Engineer: What surface does this nanobody cover on the SnoaL-like domain-containing protein from Cutaneotrichosporon?

Target: MTNHNVSNINGDISPKISSLVQRLYSASDVGPAGHQHYVDLYAPDATLVMGPATFHGHDGILGWRQKGWEAVAGRTHICQGVFAGKNPNEVMMHGTVAYDMKDGTRKEGIEWAARLLTDGGDEPKIKFYQVFITQK

Starting nanobody: QVQLVQSGGGLVQAGGSLRLSCAASVRDLSTFAMGWYRQAPGKQRELVADISVDGSTKYADSGKGRFTISRDNAKNTVYLQMNRLKPEDTAVYYCHAADVFLGIDEAWGQGTQVTVSS

Structure prediction before any mutation:
Amino acid sequence: MTNHNVSNINGDISPKISSLVQRLYSASDVGPAGHQHYVDLYAPDATLVMGPATFHGHDGILGWRQKGWEAVAGRTHICQGVFAGKNPNEVMMHGTVAYDMKDGTRKEGIEWAARLLTDGGDEPKIKFYQVFITQK
Amino acid sequence: QVQLVQSGGGLVQAGGSLRLSCAASVRDLSTFAMGWYRQAPGKQRELVADISVDGSTKYADSGKGRFTISRDNAKNTVYLQMNRLKPEDTAVYYCHAADVFLGIDEAWGQGTQVTVSS
């Protein structure tokens, strides 16, 4: 998968984990028809953390996806860097996102950082995804 | 843009109670994690209590057992009930809201002075 919305891959990151990161941000930008595809990137017991909230498992992550798209017509993630953690199943990322709201407004200047852990299989799944986000 | 308007502070004697309120200018408060923080002069702002979108709560040790956070999504309002107040609870109290689905709507209330006299 060659998605130019992901750049600056640093350190010893396997091609399969790099591919997973690219698929994550591609799937993040696909609307409601893509909810299940997004959820399928995660292990069944995965944890998603957004600010002070935690969403558990496929049902929790699906609910988070559904609620998050209620007011949003479009999303555009740009992943500006991916950095290897000490363990092979850990990566850190940062980037930006823009939202096109259903009311016709556009929200930009949104920066995020994230920590991602995988399950380490031949087709790795996300076990943990935590996002830190701010709007300037 | 989210705006938070606080009320309910004031002067109270030790052992007394106050209820703080925080009204949010949002269509749907159910997407927000809410919290109360406090700041005494010369100190850093510290968490007092938070309540997540699923209703689960966390409390700082300083107020655990005496303070209760609650939310009324129909009224777009979060509350902090403070019982058995001590002079050490004297501070400016701030409500905080953060959208946990888009991550972009975050706001602080204007602050409410709580003064507990001995």

Analyst: A largely hydrophobic patch of strands and loops, beside a helix bearing the target's W64, K67 and E70. The binder's CDR3 supplies most of the packing, while CDR1 meets the helix's charged residues. Numbering is sequential along each chain, not by an antibody scheme. All structures and binding outcomes here are computed estimates, and none has been measured.

Engineer: Does the S52F and D105L candidate weaken or strengthen the association?

Analyst: It is predicted to weaken it greatly. The binder's S52, in CDR2, only grazes target A53, and D105, in CDR3, has no lasting contact. With both enlarged and hydrophobic, no reliable pose emerges, and neither mutation can be singled out.

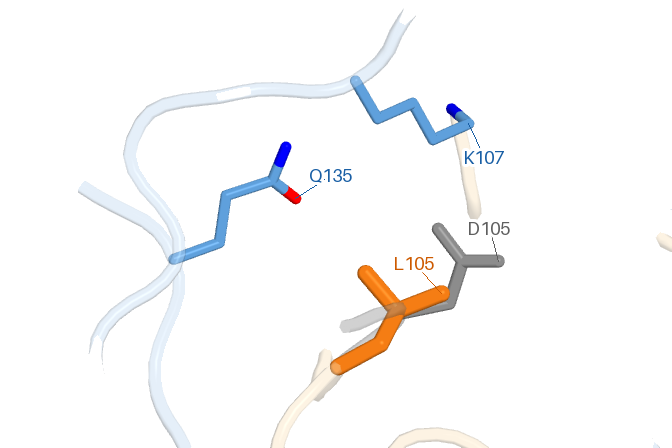
D105L laid onto the earlier pose near target K107 and Q135, with the old side chain gray, the new one orange and target residues blue. Each close-up shows one of several predicted models, with close polar atoms joined by dashes; the text follows the consensus of the predictions, so the two can differ.

Engineer: Is G103A with I104Y a gain-of-affinity change?

Analyst: No, predicted affinity falls sharply. In CDR3, G103 brushes target I133, while I104 rests against target Y99, K107 and I110. The candidate's placement is uncertain. Tyrosine may be too bulky there, but the added methyl at 103 could also contribute.

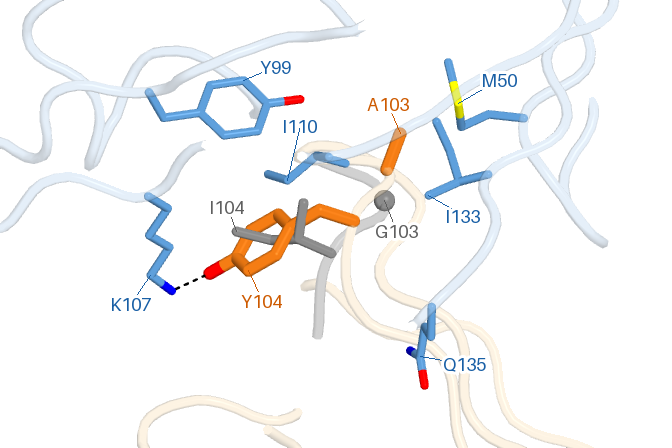
I104Y and G103A with target M50, Y99, K107, I110, I133 and Q135.

Engineer: Which direction does binding move with S52Y and I104Y?

Analyst: Far downward in the prediction, again without a trustworthy pose. Rings replace a marginal serine and a well-packed isoleucine. Both I104Y candidates fare badly, but each has a second mutation, so the case against it is circumstantial.

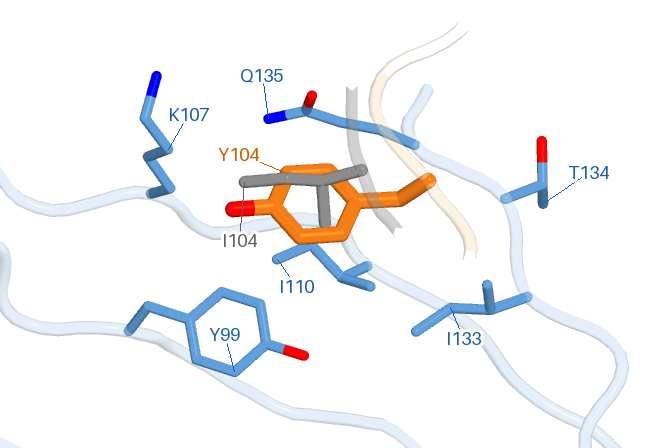
I104Y laid onto the earlier pose among target Y99, K107, I110, I133 and Q135.

Engineer: Is A33V with F101Y worth synthesizing for tighter binding?

Analyst: Likely yes, as predicted binding improves. In CDR1, valine keeps alanine's contact with target P52 and also reaches A53. In CDR3, tyrosine preserves phenylalanine's packing against target F55, W64, K67 and G68. Extra nonpolar contact could explain the gain, though the mutations are not separated. Both enter the incumbent, our best design so far.

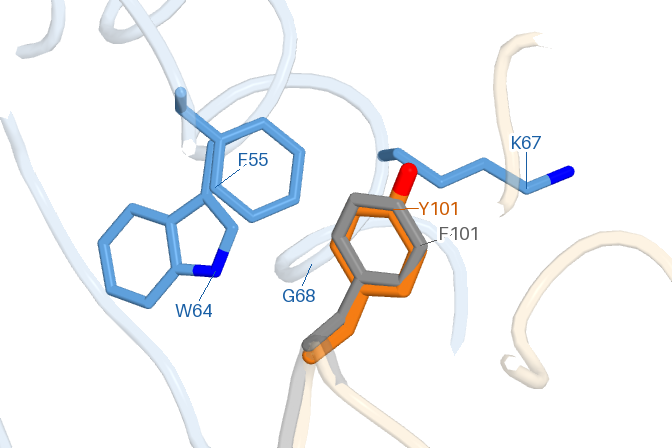
F101Y with target F55, W64, K67 and G68.

Engineer: Predict the outcome of D28M with Y101R on complex formation.

Analyst: It is predicted to be strongly disfavoured. The binder's D28, in CDR1, forms a salt bridge with target K67, though it also lies near the like-charged E70. Methionine cannot make that bridge, and arginine puts a positive charge where the ring lay against K67. Either could explain why no dependable pose appears.

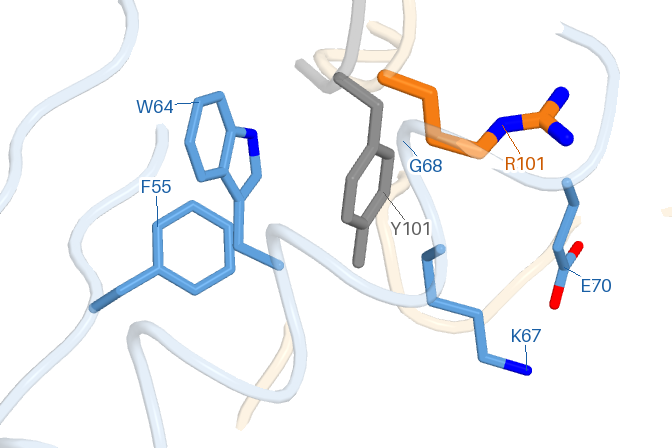
Y101R with target F55, W64, K67, G68 and E70.

Engineer: Does T31R weaken or strengthen the association?

Analyst: It strengthens it in the prediction. This CDR1 threonine simply leans on target K67. Arginine keeps that contact, hydrogen-bonds to K67's backbone and forms a salt bridge with target E70. Its reach and charge apparently outweigh a lost contact between binder L102 and target M101. R31 joins the incumbent.

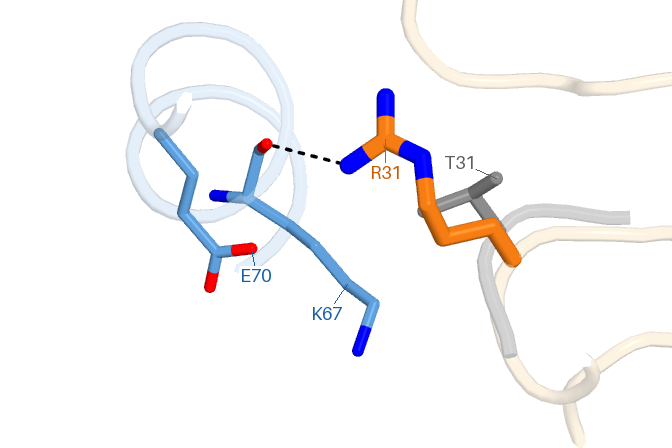
T31R with target K67 and E70.

Engineer: Is V100A a gain-of-affinity mutation?

Analyst: No, predicted affinity is about unchanged. In CDR3, alanine gives up valine's packing on target P52, A53 and F55 but retains the backbone hydrogen bond to W64. That bond may matter more than the side chain's size. The incumbent keeps valine.

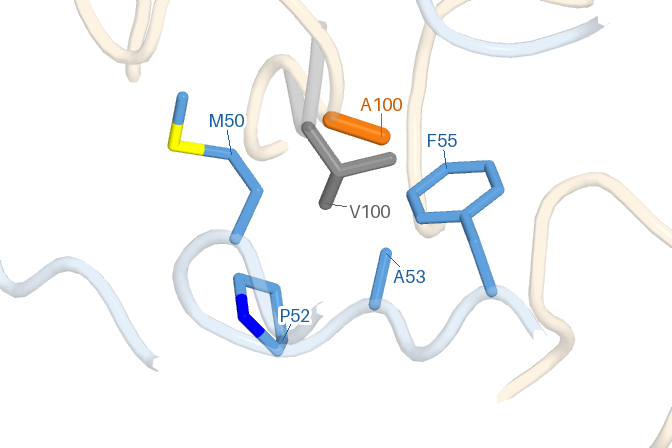
V100A with target M50, P52, A53 and F55.

Engineer: Which way does binding move with R31Q and G103S?

Analyst: Steeply downward, as modelled. Serine gains packing on target I133, but neutral glutamine only skims target K67 and E70, losing arginine's bonds. The binder's D28 and S30 also release K67, and its V53 leaves target F55. A loosened CDR1 is a plausible cause, though serine may share responsibility.

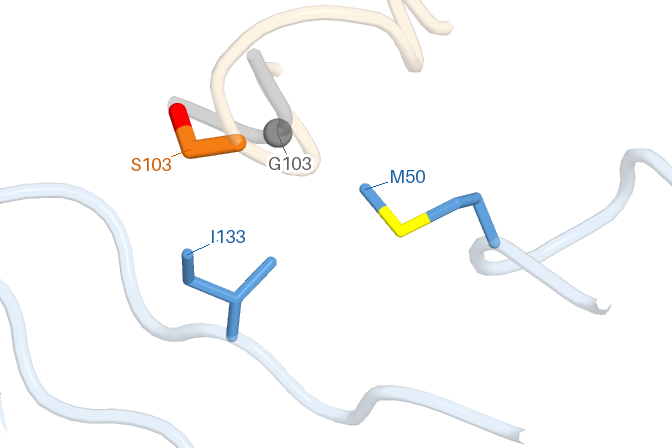
G103S with target M50 and I133.

Engineer: Is Y101Q with G103M worth synthesizing?

Analyst: No, it is expected to bind far worse. Glutamine removes the ring lying against target F55, W64 and K67, while methionine adds bulk where glycine hardly meets target M50 and I133. The modelled complex is too uncertain to show which matters.

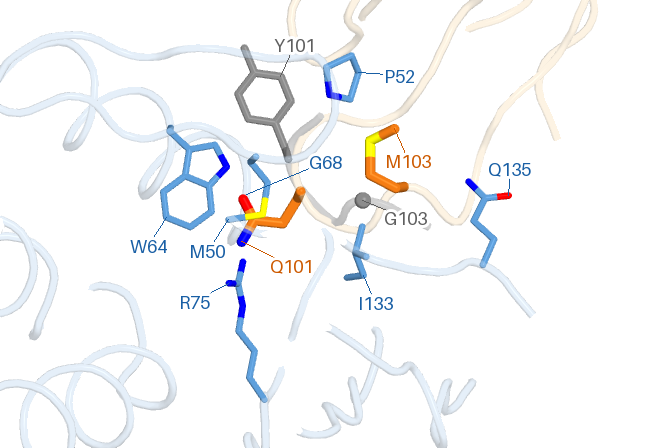
Y101Q and G103M with target M50, P52, W64, G68, I133 and Q135.

Engineer: What does S52Y alone do to complex formation?

Analyst: It is predicted to disfavour it heavily, leaving no credible pose. Serine sits just at the edge of contact with target P52 and A53, and there may be no room for a ring. This mutation suffices for a large loss, so the earlier S52Y and I104Y candidate says little about position 104.

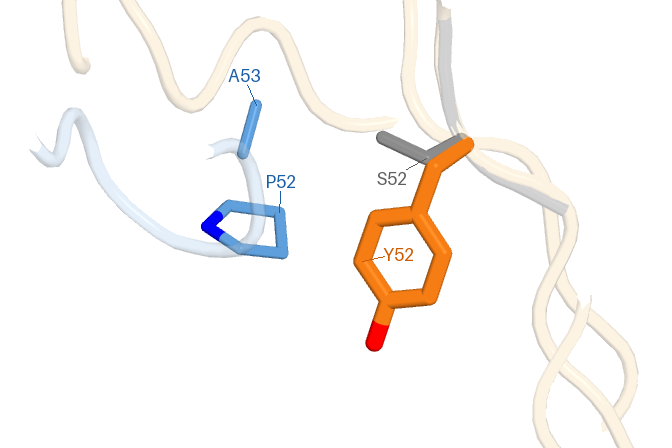
S52Y laid onto the earlier pose beside target P52 and A53.

Engineer: Does G103I weaken or strengthen the association?

Analyst: It weakens it, by the prediction. Isoleucine makes no more than glycine's glancing contact with target M50 and I133, although binder I104 gains a backbone hydrogen bond to target Q135. The contacts do not explain the decline; a β-branched side chain might strain the loop.

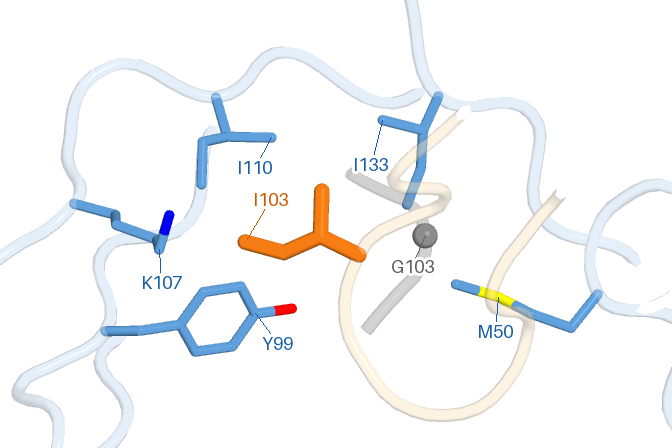
G103I with target M50, Y99, K107, I110 and I133.

Engineer: Is R31Q with I104K a gain-of-affinity change?

Analyst: No, computed affinity drops a long way. Glutamine again forfeits arginine's bonds to the target helix. Lysine keeps target Y99, reaches M101 and makes a backbone hydrogen bond with Q135, but loses isoleucine's packing on K107 and I110. A positive charge may sit poorly near K107, though both mutations cost contacts.

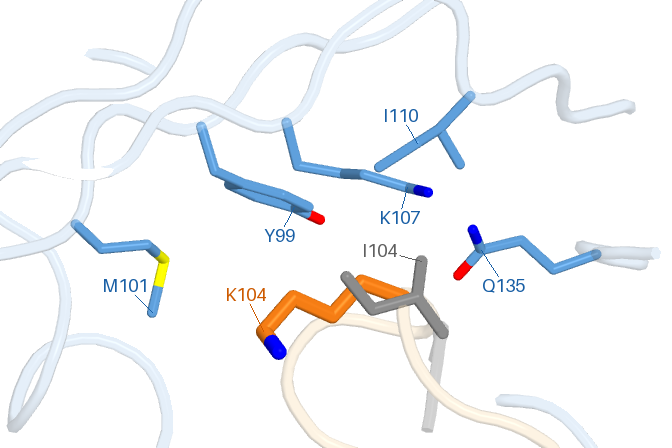
I104K with target Y99, M101, K107, I110 and Q135.

Engineer: Where does binding go with R31D and S52M?

Analyst: Far downward, according to the prediction. Aspartate forms its own salt bridge with target K67, but arginine's links to E70 and the K67 backbone vanish. Binder D28 and S30 lose K67, and V53 loses target F55. Methionine only grazes target P52. The new bridge seems to replace existing bonds rather than add to them, though methionine's bulk may hurt too.

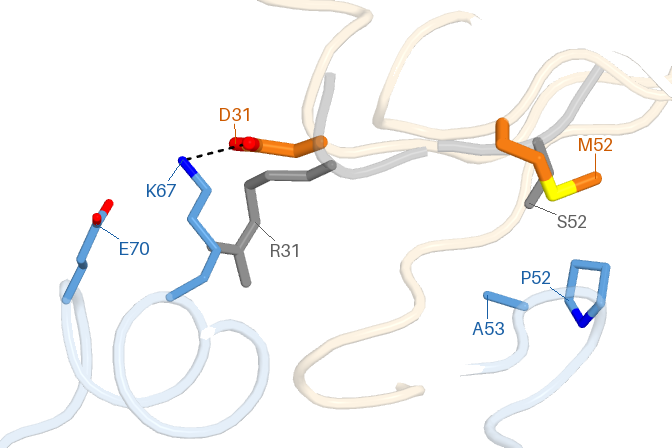
R31D and S52M with target P52, A53, K67 and E70.

Engineer: Is A98I with G103M worth synthesizing?

Analyst: Likely yes, with tighter binding predicted. In CDR3, A98 has no stable contact, whereas isoleucine reaches target P52. Methionine turns glycine's faint contact into packing against target M50, G51 and I133, while binder V100 loses target F55. Flexible and unbranched, methionine may fit where isoleucine at 103 does not, but the credit belongs to the pair. This also points toward Y101Q as the liability in the earlier G103M candidate. Both mutations enter the incumbent.

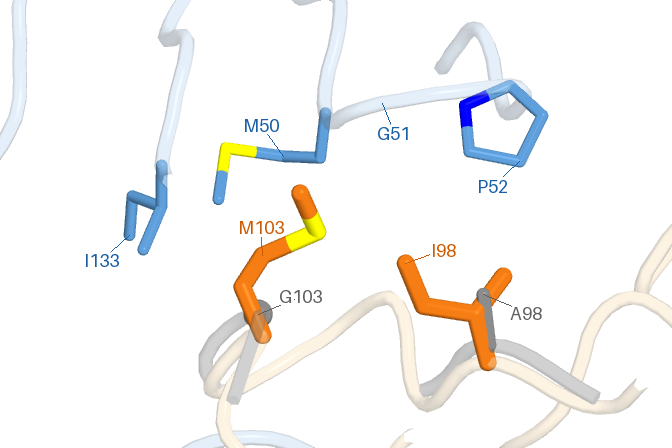
G103M and A98I with target M50, G51, P52 and I133.

Engineer: How does V100N affect complex formation?

Analyst: It is predicted to be much less favourable. Valine's packing on target P52 and A53 and its backbone bond to W64 give way to fleeting contacts with M50, A53 and F55. Binder Y101 picks up a backbone bond to W64, and M103 and I104 gain packing, but D28, S30 and V53 lose their partners. Since alanine is tolerated, the trouble is probably a polar amide in a nonpolar spot.

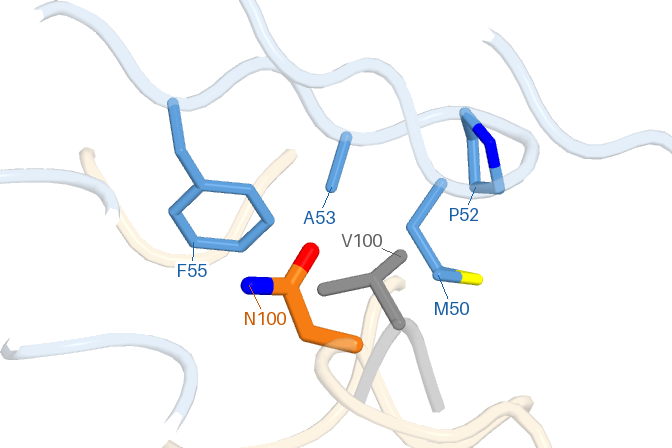
V100N with target M50, P52, A53 and F55.

Engineer: Which design comes out best overall?

Analyst: The incumbent carrying T31R, A33V, A98I, F101Y and G103M. It is predicted to bind far better than the start, with a confidently modelled interface.

Final nanobody: QVQLVQSGGGLVQAGGSLRLSCAASVRDLSRFVMGWYRQAPGKQRELVADISVDGSTKYADSGKGRFTISRDNAKNTVYLQMNRLKPEDTAVYYCHAIDVYLMIDEAWGQGTQVTVSS

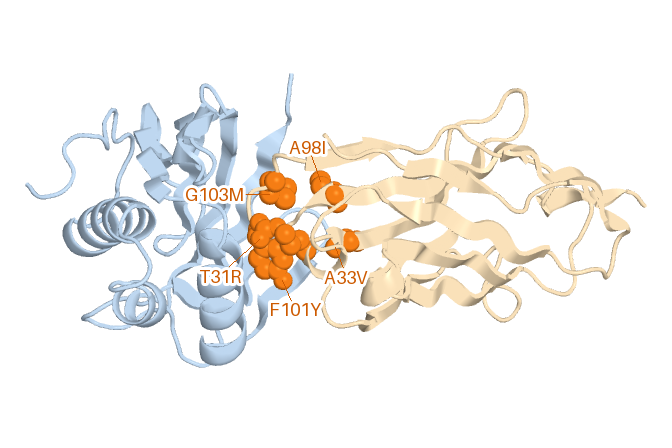
The final complex, with the target pale blue, the binder pale orange and side chains that differ from the start as orange spheres.

Engineer: So what does this target want from a binder?

Analyst: The predictions favor a hydrophobic CDR3 with a polar grip from CDR1. They favor an aromatic ring at binder 101 against target F55 and the helix, and a small nonpolar residue at 100 that keeps the backbone bond to W64. Binder L102, never varied, packs against target V72, Y99 and M101, with I104 alongside on Y99, K107 and I110. Binder V33 and I98 cover target P52, V53 meets F55, and M103 reaches M50, G51 and I133.

In CDR1, they favor D28, S30 and R31 around target K67. Arginine's bond to the K67 backbone persists in the final model, though its E70 salt bridge does not.

They argue against bulk at binder 52, asparagine at 100 and isoleucine at 103. Less firmly, because those mutations come in pairs, they discourage removing D28, R31 or the ring at 101, and putting tyrosine or lysine at 104.